Nanobody against the DUF6922 domain-containing protein of Capnocytophaga canis: a mutation-by-mutation walkthrough

Target (the DUF6922 domain-containing protein, possibly one domain of it): MNKDYQIVDFFPNWMFWEYDVSKLSFKEDKKLIIERVLNHSTLENLPQNIAILERLYNKKYITKVAVNSKSIYGNENIEFIALRYNVSPKKFYRYINQFYE

Starting binder, a nanobody (VHH): QVQLVESGGGSVQAGGSLRLSCVASGDTFRIVLYGWFRQAPGKEREGVAALNTGDGRTYYADSVKGRFTVSLDNAKNTVYLQMNSLKPEDTALYYCAAWLSESGGLPRKPSTIYWGQGTQVTVSA

Predicted structure:
Amino acid sequence: MNKDYQIVDFFPNWMFWEYDVSKLSFKEDKKLIIERVLNHSTLENLPQNIAILERLYNKKYITKVAVNSKSIYGNENIEFIALRYNVSPKKFYRYINQFYE
Amino acid sequence: QVQLVESGGGSVQAGGSLRLSCVASGDTFRIVLYGWFRQAPGKEREGVAALNTGDGRTYYADSVKGRFTVSLDNAKNTVYLQMNSLKPEDTALYYCAAWLSESGGLPRKPSTIYWGQGTQVTVSA
Repeated sequence: MNKDYQIVDFFPNWMFWEYDVSKLSFKEDKKLIIERVLNHSTLENLPQNIAILERLYNKKYITKVAVNSKSIYGNENIEFIALRYNVSPKKFYRYINQFYE
Repeated sequence: QVQLVESGGGSVQAGGSLRLSCVASGDTFRIVLYGWFRQAPGKEREGVAALNTGDGRTYYADSVKGRFTVSLDNAKNTVYLQMNSLKPEDTALYYCAAWLSESGGLPRKPSTIYWGQGTQVTVSA
């Protein structure tokens, strides 16, 4: 039977640790959901979690959220996301330039 | 199952510092996230800080960024909350929380959450 799905059916609840996850909505909280999944996934789990996000949301919208977010950290995650959506990692707010470090 | 015991609360003047401790026992290898929460009288419980045990990443509420630091001593199964530059609005009962992975390692299943009993922090003007 069809039923209403919740965020915890797709993603671990600890990604949303400070929220009452039962009150989050796929429609109203889509920016938060995308940011948390992209930021809080391990590199190992990121491809699977992106695949889930793409079943929930338009790829262009996911890309827009990702490059405009100040909440996505970690060069490895950023590089994977950038490659997936064919954008430069340097477009991400929290990308750290590897040439100086 | 996990037990969490907080300590280190107390009274301090504004601008002061306190360090909270949370000692975890039981199935500590299953803990995927430690969290610190606080609740002032008459208010909703709110998240303060969290630490992912897998990659060591930390997360903070905007109201405490730059003032509070969460850290983990894996050898002692102890998570800490260093609270600096304390303000009267930080007065609350502080709780430690732990999210456990489920058997079978499926990240899409909800983690079971365990809570401590809390430790009181009071910051006077």

The site on the target is built mostly around the stretch from V8 to E18, which offers V8, F10, F11, P12, W14 and W17 as greasy or aromatic surface, with N13 as a polar spot among them. N39, H40 and T42 add a second patch, and Y73, G74, N77 and R94 complete it. Nothing here was tested at the bench: the structures and the effects on binding are all model predictions. Binder residues are numbered straight along the chain, not by an antibody scheme.

In the starting nanobody, V32 and L33 of CDR1 sit against the target's W14, and L33 also reaches W17. Framework residue F37 covers W17 and E18. In CDR2, A50 and Y59 pack on W17, Y59 also touches H40, and the side chain of R57 hydrogen-bonds to N39 and to the backbone of N39 and Y73. In CDR3, W99 lies on W14 and W17, R108 on F10 and I52, and P110 on V8, while the backbone of S111 hydrogen-bonds to N13. Each design below is compared with the parent, meaning the best design up to that point.

1. R108I/I113P, both in CDR3, is predicted to be deleterious, by a plain margin. In the parent, R108 packs on the target's F10 and I52, while I113 only grazes N13. The model gives no trustworthy pose for the double mutant, so the new contacts can't be read. Proline restricts the backbone, which may disturb the loop, but the two mutations can't be separated. The parent stays the starting design.

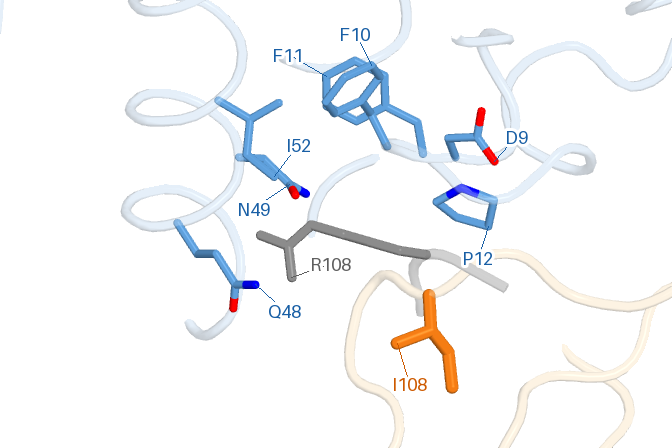
Close-up of R108I, with the old side chain in gray, the new one in orange and target residues, including F10 and I52, in blue. Dashes in these pictures mark polar contacts in a single prediction; only those that persist from model to model count as bonds in the text.

2. S111Y, in CDR3, is predicted to be neutral. S111 contributes a hydrogen bond from its own backbone to the target's N13, and Y111 keeps it. The new ring also packs on P12 and W14, a sensible place for an aromatic side chain, yet the extra contact brings no clear predicted gain in this background. The parent is unchanged, and position 111 remains serine.

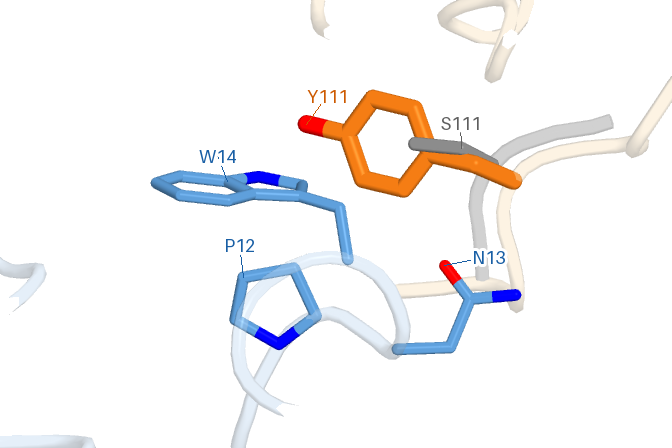
Close-up of S111Y beside target residues P12, N13 and W14.

3. A50D/R57Y/Y59G changes three CDR2 positions at once, and the combination is predicted to be strongly deleterious. In the parent, A50 and Y59 pack on the target's W17, Y59 also touches H40, and R57 hydrogen-bonds to N39 and to the backbone of N39 and Y73. No reliable pose comes out for the mutant. One likely factor is that aspartate and glycine are poor replacements for apolar and aromatic packing on a tryptophan, though the share of each mutation is unknown. The parent carries on as before.

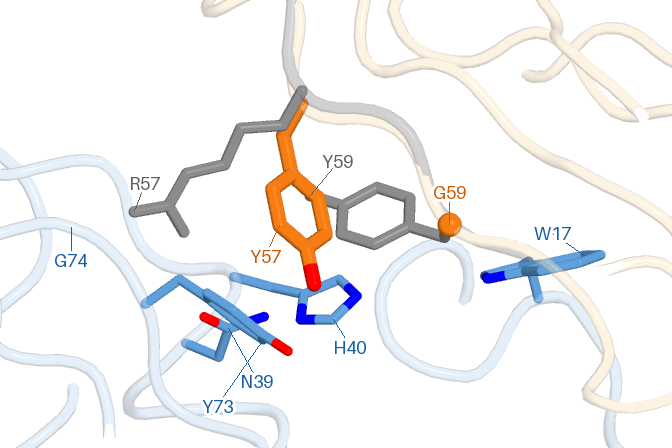
Close-up of R57Y and Y59G, laid onto the earlier design's pose, near target residues W17, N39, H40 and Y73.

4. V32W/P110G pairs a CDR1 mutation with a CDR3 one, and its predicted effect is deleterious, by a large margin. V32 packs on the target's W14 and P110 on V8 in the parent. The mutant has no pose worth interpreting. Tryptophan is much bulkier than valine and may not fit where V32 sits, but P110G could be costly too. Neither mutation is kept.

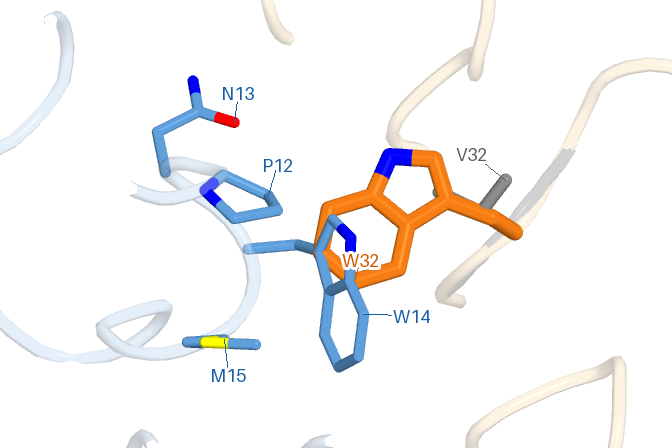
Close-up of V32W, laid onto the earlier design's pose, near target residues P12, N13, W14 and M15.

5. R57K/K109N/P110Q, one mutation in CDR2 and two in CDR3, is predicted to be strongly beneficial. K57 keeps the side-chain hydrogen bonds of R57 to the target's N39 and to the backbone of N39 and Y73, and it also packs on Y73. K109 had no steady contact, whereas N109 packs on V8, F11 and P12, hydrogen-bonds through its side chain to the backbone of V8, and pairs backbone to backbone with N13. Q110 still packs on V8, as P110 did, and the backbone of the unchanged T58 now hydrogen-bonds to Y73. The added polar contacts probably help, but the credit belongs to the trio. All three mutations are carried forward in the new parent.

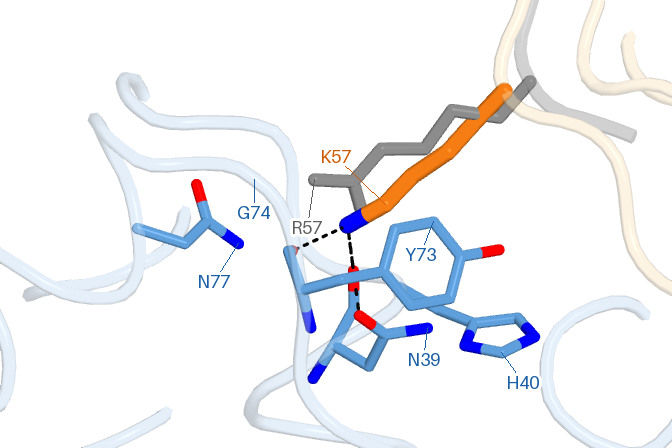
Close-up of R57K near target residues N39, H40, Y73, G74 and N77.

6. S111Y, now made on the parent carrying K57, N109 and Q110, is predicted to be beneficial, by a plain margin. As a serine, residue 111 offers the target only a backbone hydrogen bond to N13. The tyrosine retains that bond and packs on P12, N13 and W14. Added aromatic surface against a proline and a tryptophan is a reasonable explanation, although nearly the same contacts gave no clear gain in design 2, so the surrounding residues seem to matter. Y111 joins the parent.

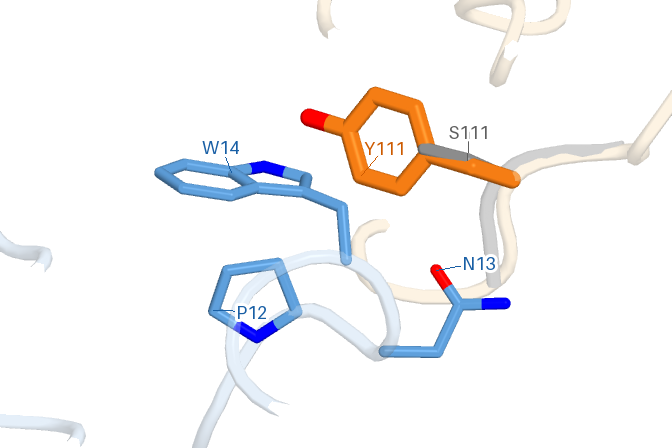
Close-up of S111Y in the updated parent, beside target residues P12, N13 and W14.

7. N52S/Y59L/N109R, two CDR2 mutations and one in CDR3, is predicted to be deleterious, by a plain margin. S52 makes only marginal contact with the target, as N52 did. L59 still packs on W17 and H40 and adds R36. R109 gives up the side-chain bond to the backbone of V8 but forms others to the backbone of D9 and F10, and it packs on V8, F10, F11 and P12. Elsewhere, K57 packs on N39 but loses its hydrogen bond to that side chain, and K65 no longer sits near the like-charged R94. This contact list isn't clearly poorer, so it doesn't explain the drop. The parent keeps N52, Y59 and N109.

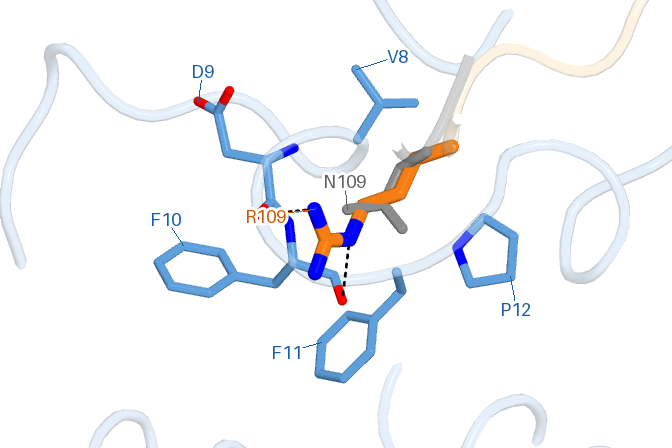
Close-up of N109R near target residues V8, D9, F10, F11 and P12.

8. R30S, in CDR1, is predicted to be neutral. Neither R30 nor S30 has a steady contact with the target. Removing a positive charge here makes no clear difference, as one might expect for a side chain away from the interface. R30 stays in the parent.

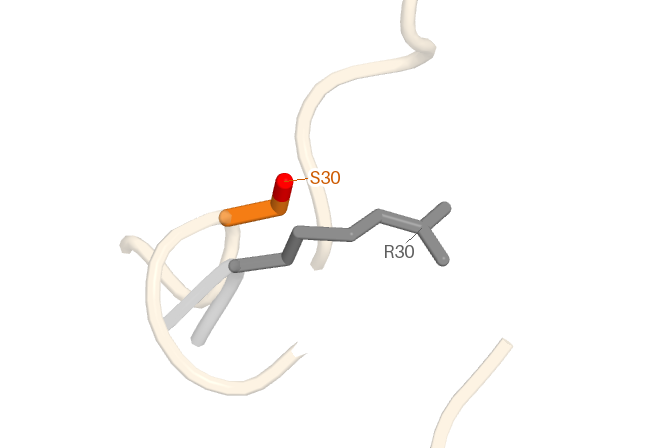
Close-up of R30S, with no target residue close enough to be drawn.

9. G104D, in CDR3, comes out as predicted neutral. G104 doesn't touch the target steadily, and neither does D104. Although the mutation adds a negative charge, there is apparently no target partner near enough for it to matter. The parent retains G104.

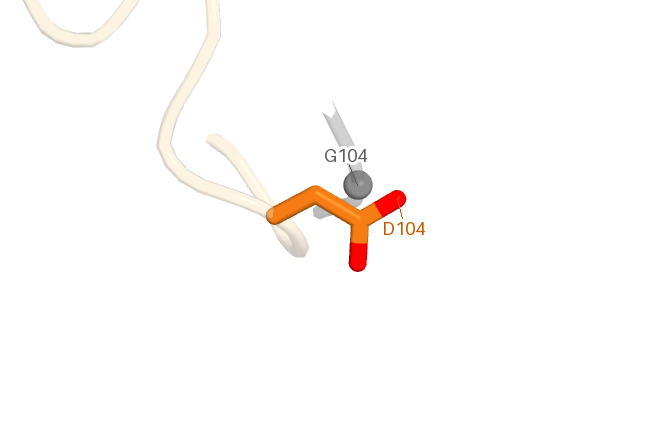
Close-up of G104D, with the old binder laid onto the new pose and no target residue close enough to be drawn.

10. V32L/N52D/T58I spans CDR1 and CDR2, and it is predicted to be strongly deleterious. L32 only brushes the target's W14, on which V32 packs, and D52 touches W14 as lightly as N52 did. I58 loses the backbone hydrogen bond to Y73. The damage extends to unchanged residues: L33 no longer packs on W14, and K57 loses both its hydrogen bond to the N39 side chain and its packing on Y73. This broad loss of contact fits the result, but doesn't show which mutation starts it. The parent is unchanged.

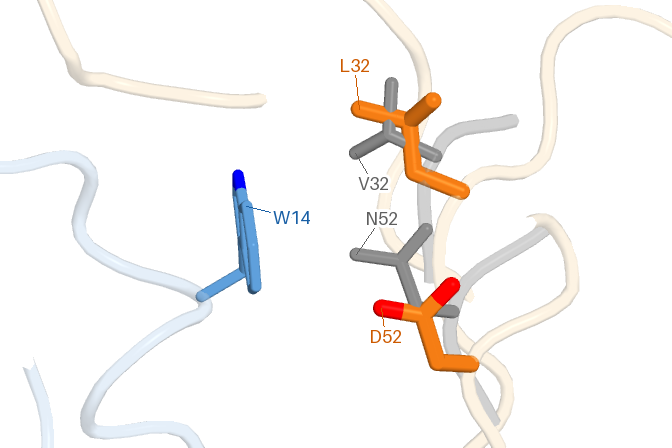
Close-up of V32L and N52D near target residue W14.

11. S103D, in CDR3, has a predicted effect that is neutral. Serine and aspartate alike lack steady contact with the target at this position. As at 104, a new negative charge away from the interface seems to have little to act on. S103 remains in the parent.

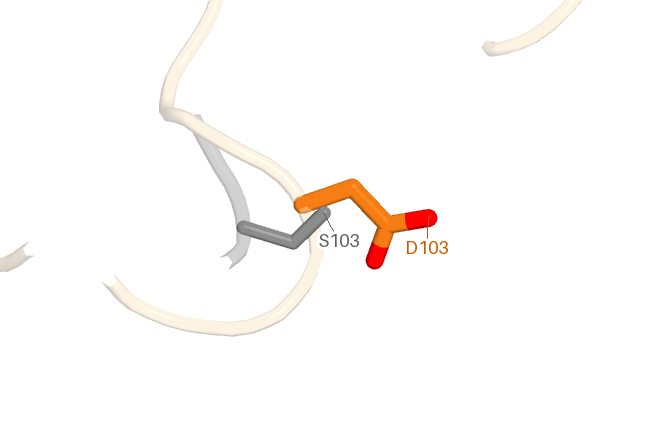
Close-up of S103D, with no target residue close enough to be drawn.

12. N52Q/P107R, one mutation in CDR2 and one in CDR3, is predicted to be deleterious, by a plain margin. Q52 gains local contacts, packing on the target's W14 and hydrogen-bonding through its side chain to the backbone of H40. Position 107 has no steady contact before or after. Meanwhile K57 loses its hydrogen bond to the N39 side chain and its packing on Y73, and the backbone of T58 loses its bond to Y73. The longer glutamine may gain its contacts at the expense of those neighbors. Neither mutation is adopted.

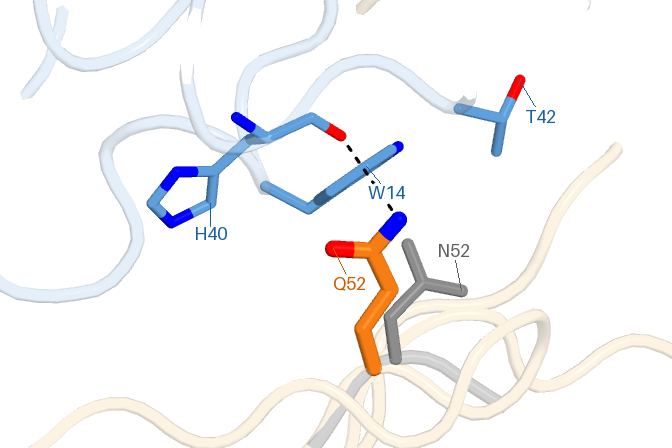
Close-up of N52Q near target residues W14, H40 and T42.

13. V32P/A50L/N109S touches all three CDRs, and the prediction is strongly deleterious. The parent has V32 packed on the target's W14, A50 on W17, and N109 on V8, F11 and P12 with hydrogen bonds to V8 and N13. The mutant yields no dependable pose, so the contacts can't say which of these fails. Leucine's extra bulk at 50 is one possible problem among three. The parent stands.

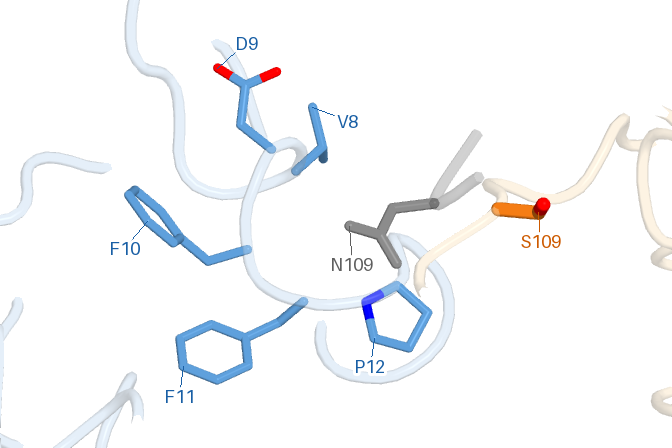
Close-up of N109S near target residues V8, D9, F10, F11 and P12.

14. L33R, in CDR1, is predicted to be deleterious on its own, by a large margin. L33 packs on the target's W14 and W17, and no confident arrangement emerges once it becomes arginine. Replacing an apolar side chain between two tryptophans with a long, charged one is a likely cause. Because this is a single mutation, the loss can be assigned to position 33. L33 stays.

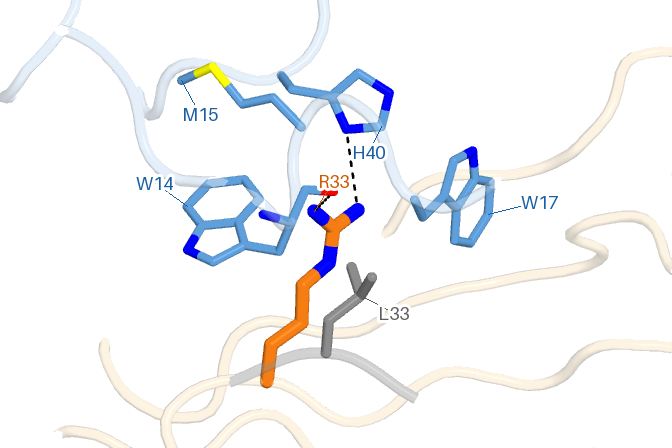
Close-up of L33R near target residues W14, M15, W17 and H40.

15. Y59H/W99F/Y111N alters three aromatic residues, one in CDR2 and two in CDR3, and is predicted to be strongly deleterious. H59 still packs on the target's W17 but exchanges H40 for packing and a hydrogen bond with R36. F99 keeps W14 and W17 and adds N13. N111 loses the packing on P12 and W14 along with the backbone bond to N13, leaving only slight contact with V8 and N13. F37 also comes off E18, N109 loses its bond to the backbone of V8, and K65 moves away from R94. The reduced contact at 111 is the clearest local loss, though the other two mutations may contribute. All three aromatics remain in the parent.

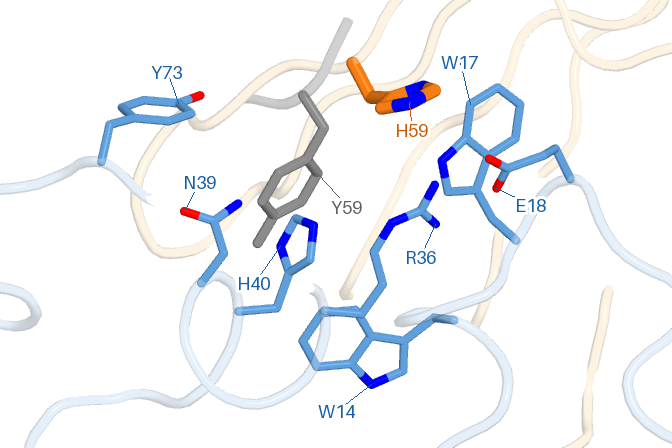
Close-up of Y59H near target residues W14, W17, R36 and H40.

16. K57R/Y111S returns two positions, in CDR2 and CDR3, to their starting residues, and is predicted to be deleterious, by a large margin. R57 still packs on the target's Y73 and bonds to N39, side chain and backbone, but loses the hydrogen bond to the backbone of Y73. S111 keeps its backbone bond to N13 and gives up the packing on P12, N13 and W14. Losing the tyrosine ring probably accounts for part of the drop, in line with design 6. K57 and Y111 stay.

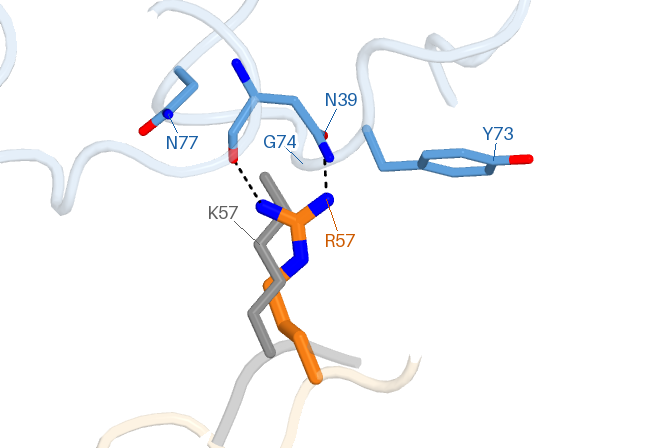
Close-up of K57R near target residues N39, Y73, G74 and N77.

17. G54A/P107R, in CDR2 and CDR3, is predicted to be beneficial, by a plain margin. G54 has no steady contact with the target, and A54 merely grazes T42. R107 doesn't touch the target steadily, and neither did P107. These contacts are too slight to explain the gain, and the two mutations can't be told apart. Both enter the parent.

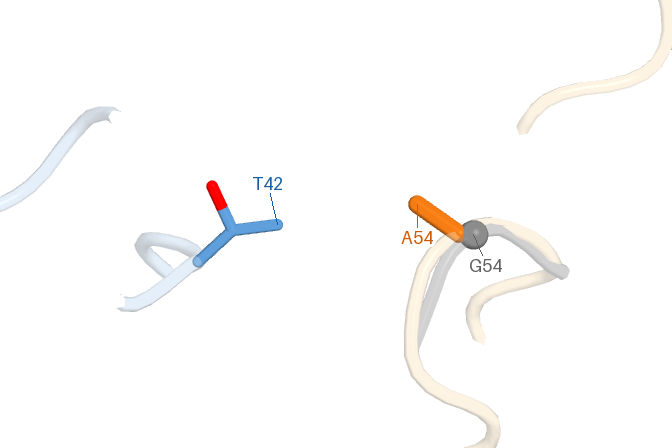
Close-up of G54A near target residue T42.

Design 17 is the overall best, and its binding is predicted to be far stronger than that of the starting nanobody. It carries G54A, R57K, P107R, K109N, P110Q and S111Y, and the model is confident in its interface.

Final binder: QVQLVESGGGSVQAGGSLRLSCVASGDTFRIVLYGWFRQAPGKEREGVAALNTADGKTYYADSVKGRFTVSLDNAKNTVYLQMNSLKPEDTALYYCAAWLSESGGLRRNQYTIYWGQGTQVTVSA

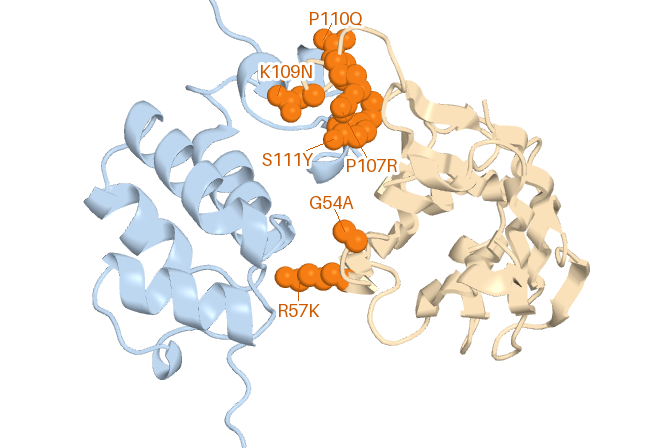
The whole final complex, with the target in pale blue, the binder in pale orange, and the side chains that differ from the start as orange spheres.

What does this target want from a binder? Above all, the predictions favor apolar and aromatic cover over its W14 and W17. L33 has the firmest evidence, since arginine there is costly by itself. V32, A50, Y59 and W99 belong to the same surface. Tryptophan, leucine and proline at 32, aspartate and leucine at 50, and glycine, leucine and histidine at 59 all appear only in losing combinations, as does phenylalanine at 99. That favors leaving these residues alone without proving that each change is harmful. F37 also packs here but was never varied.

At 111, the predictions favor tyrosine, which can pack on P12 and W14 while its backbone holds N13. Its benefit depends on the background: neutral in the starting design, positive after the changes at 57, 109 and 110. Lysine at 57 suits the polar patch at N39 and Y73, and asparagine at 109 suits the V8 to N13 stretch, where it combines packing with hydrogen bonds. Both arrived together with Q110, so their separate contributions remain open.

What should be avoided is a charge in the tryptophan patch, or a new contact that disturbs its neighbors. N52Q is the cautionary example: it gains contacts at 52 while those of K57 and T58 fall away, and its partner P107R later appears in a winning pair. Positions 30, 103 and 104, away from the target, tolerate the single changes tried, so they are predicted to offer little leverage on binding.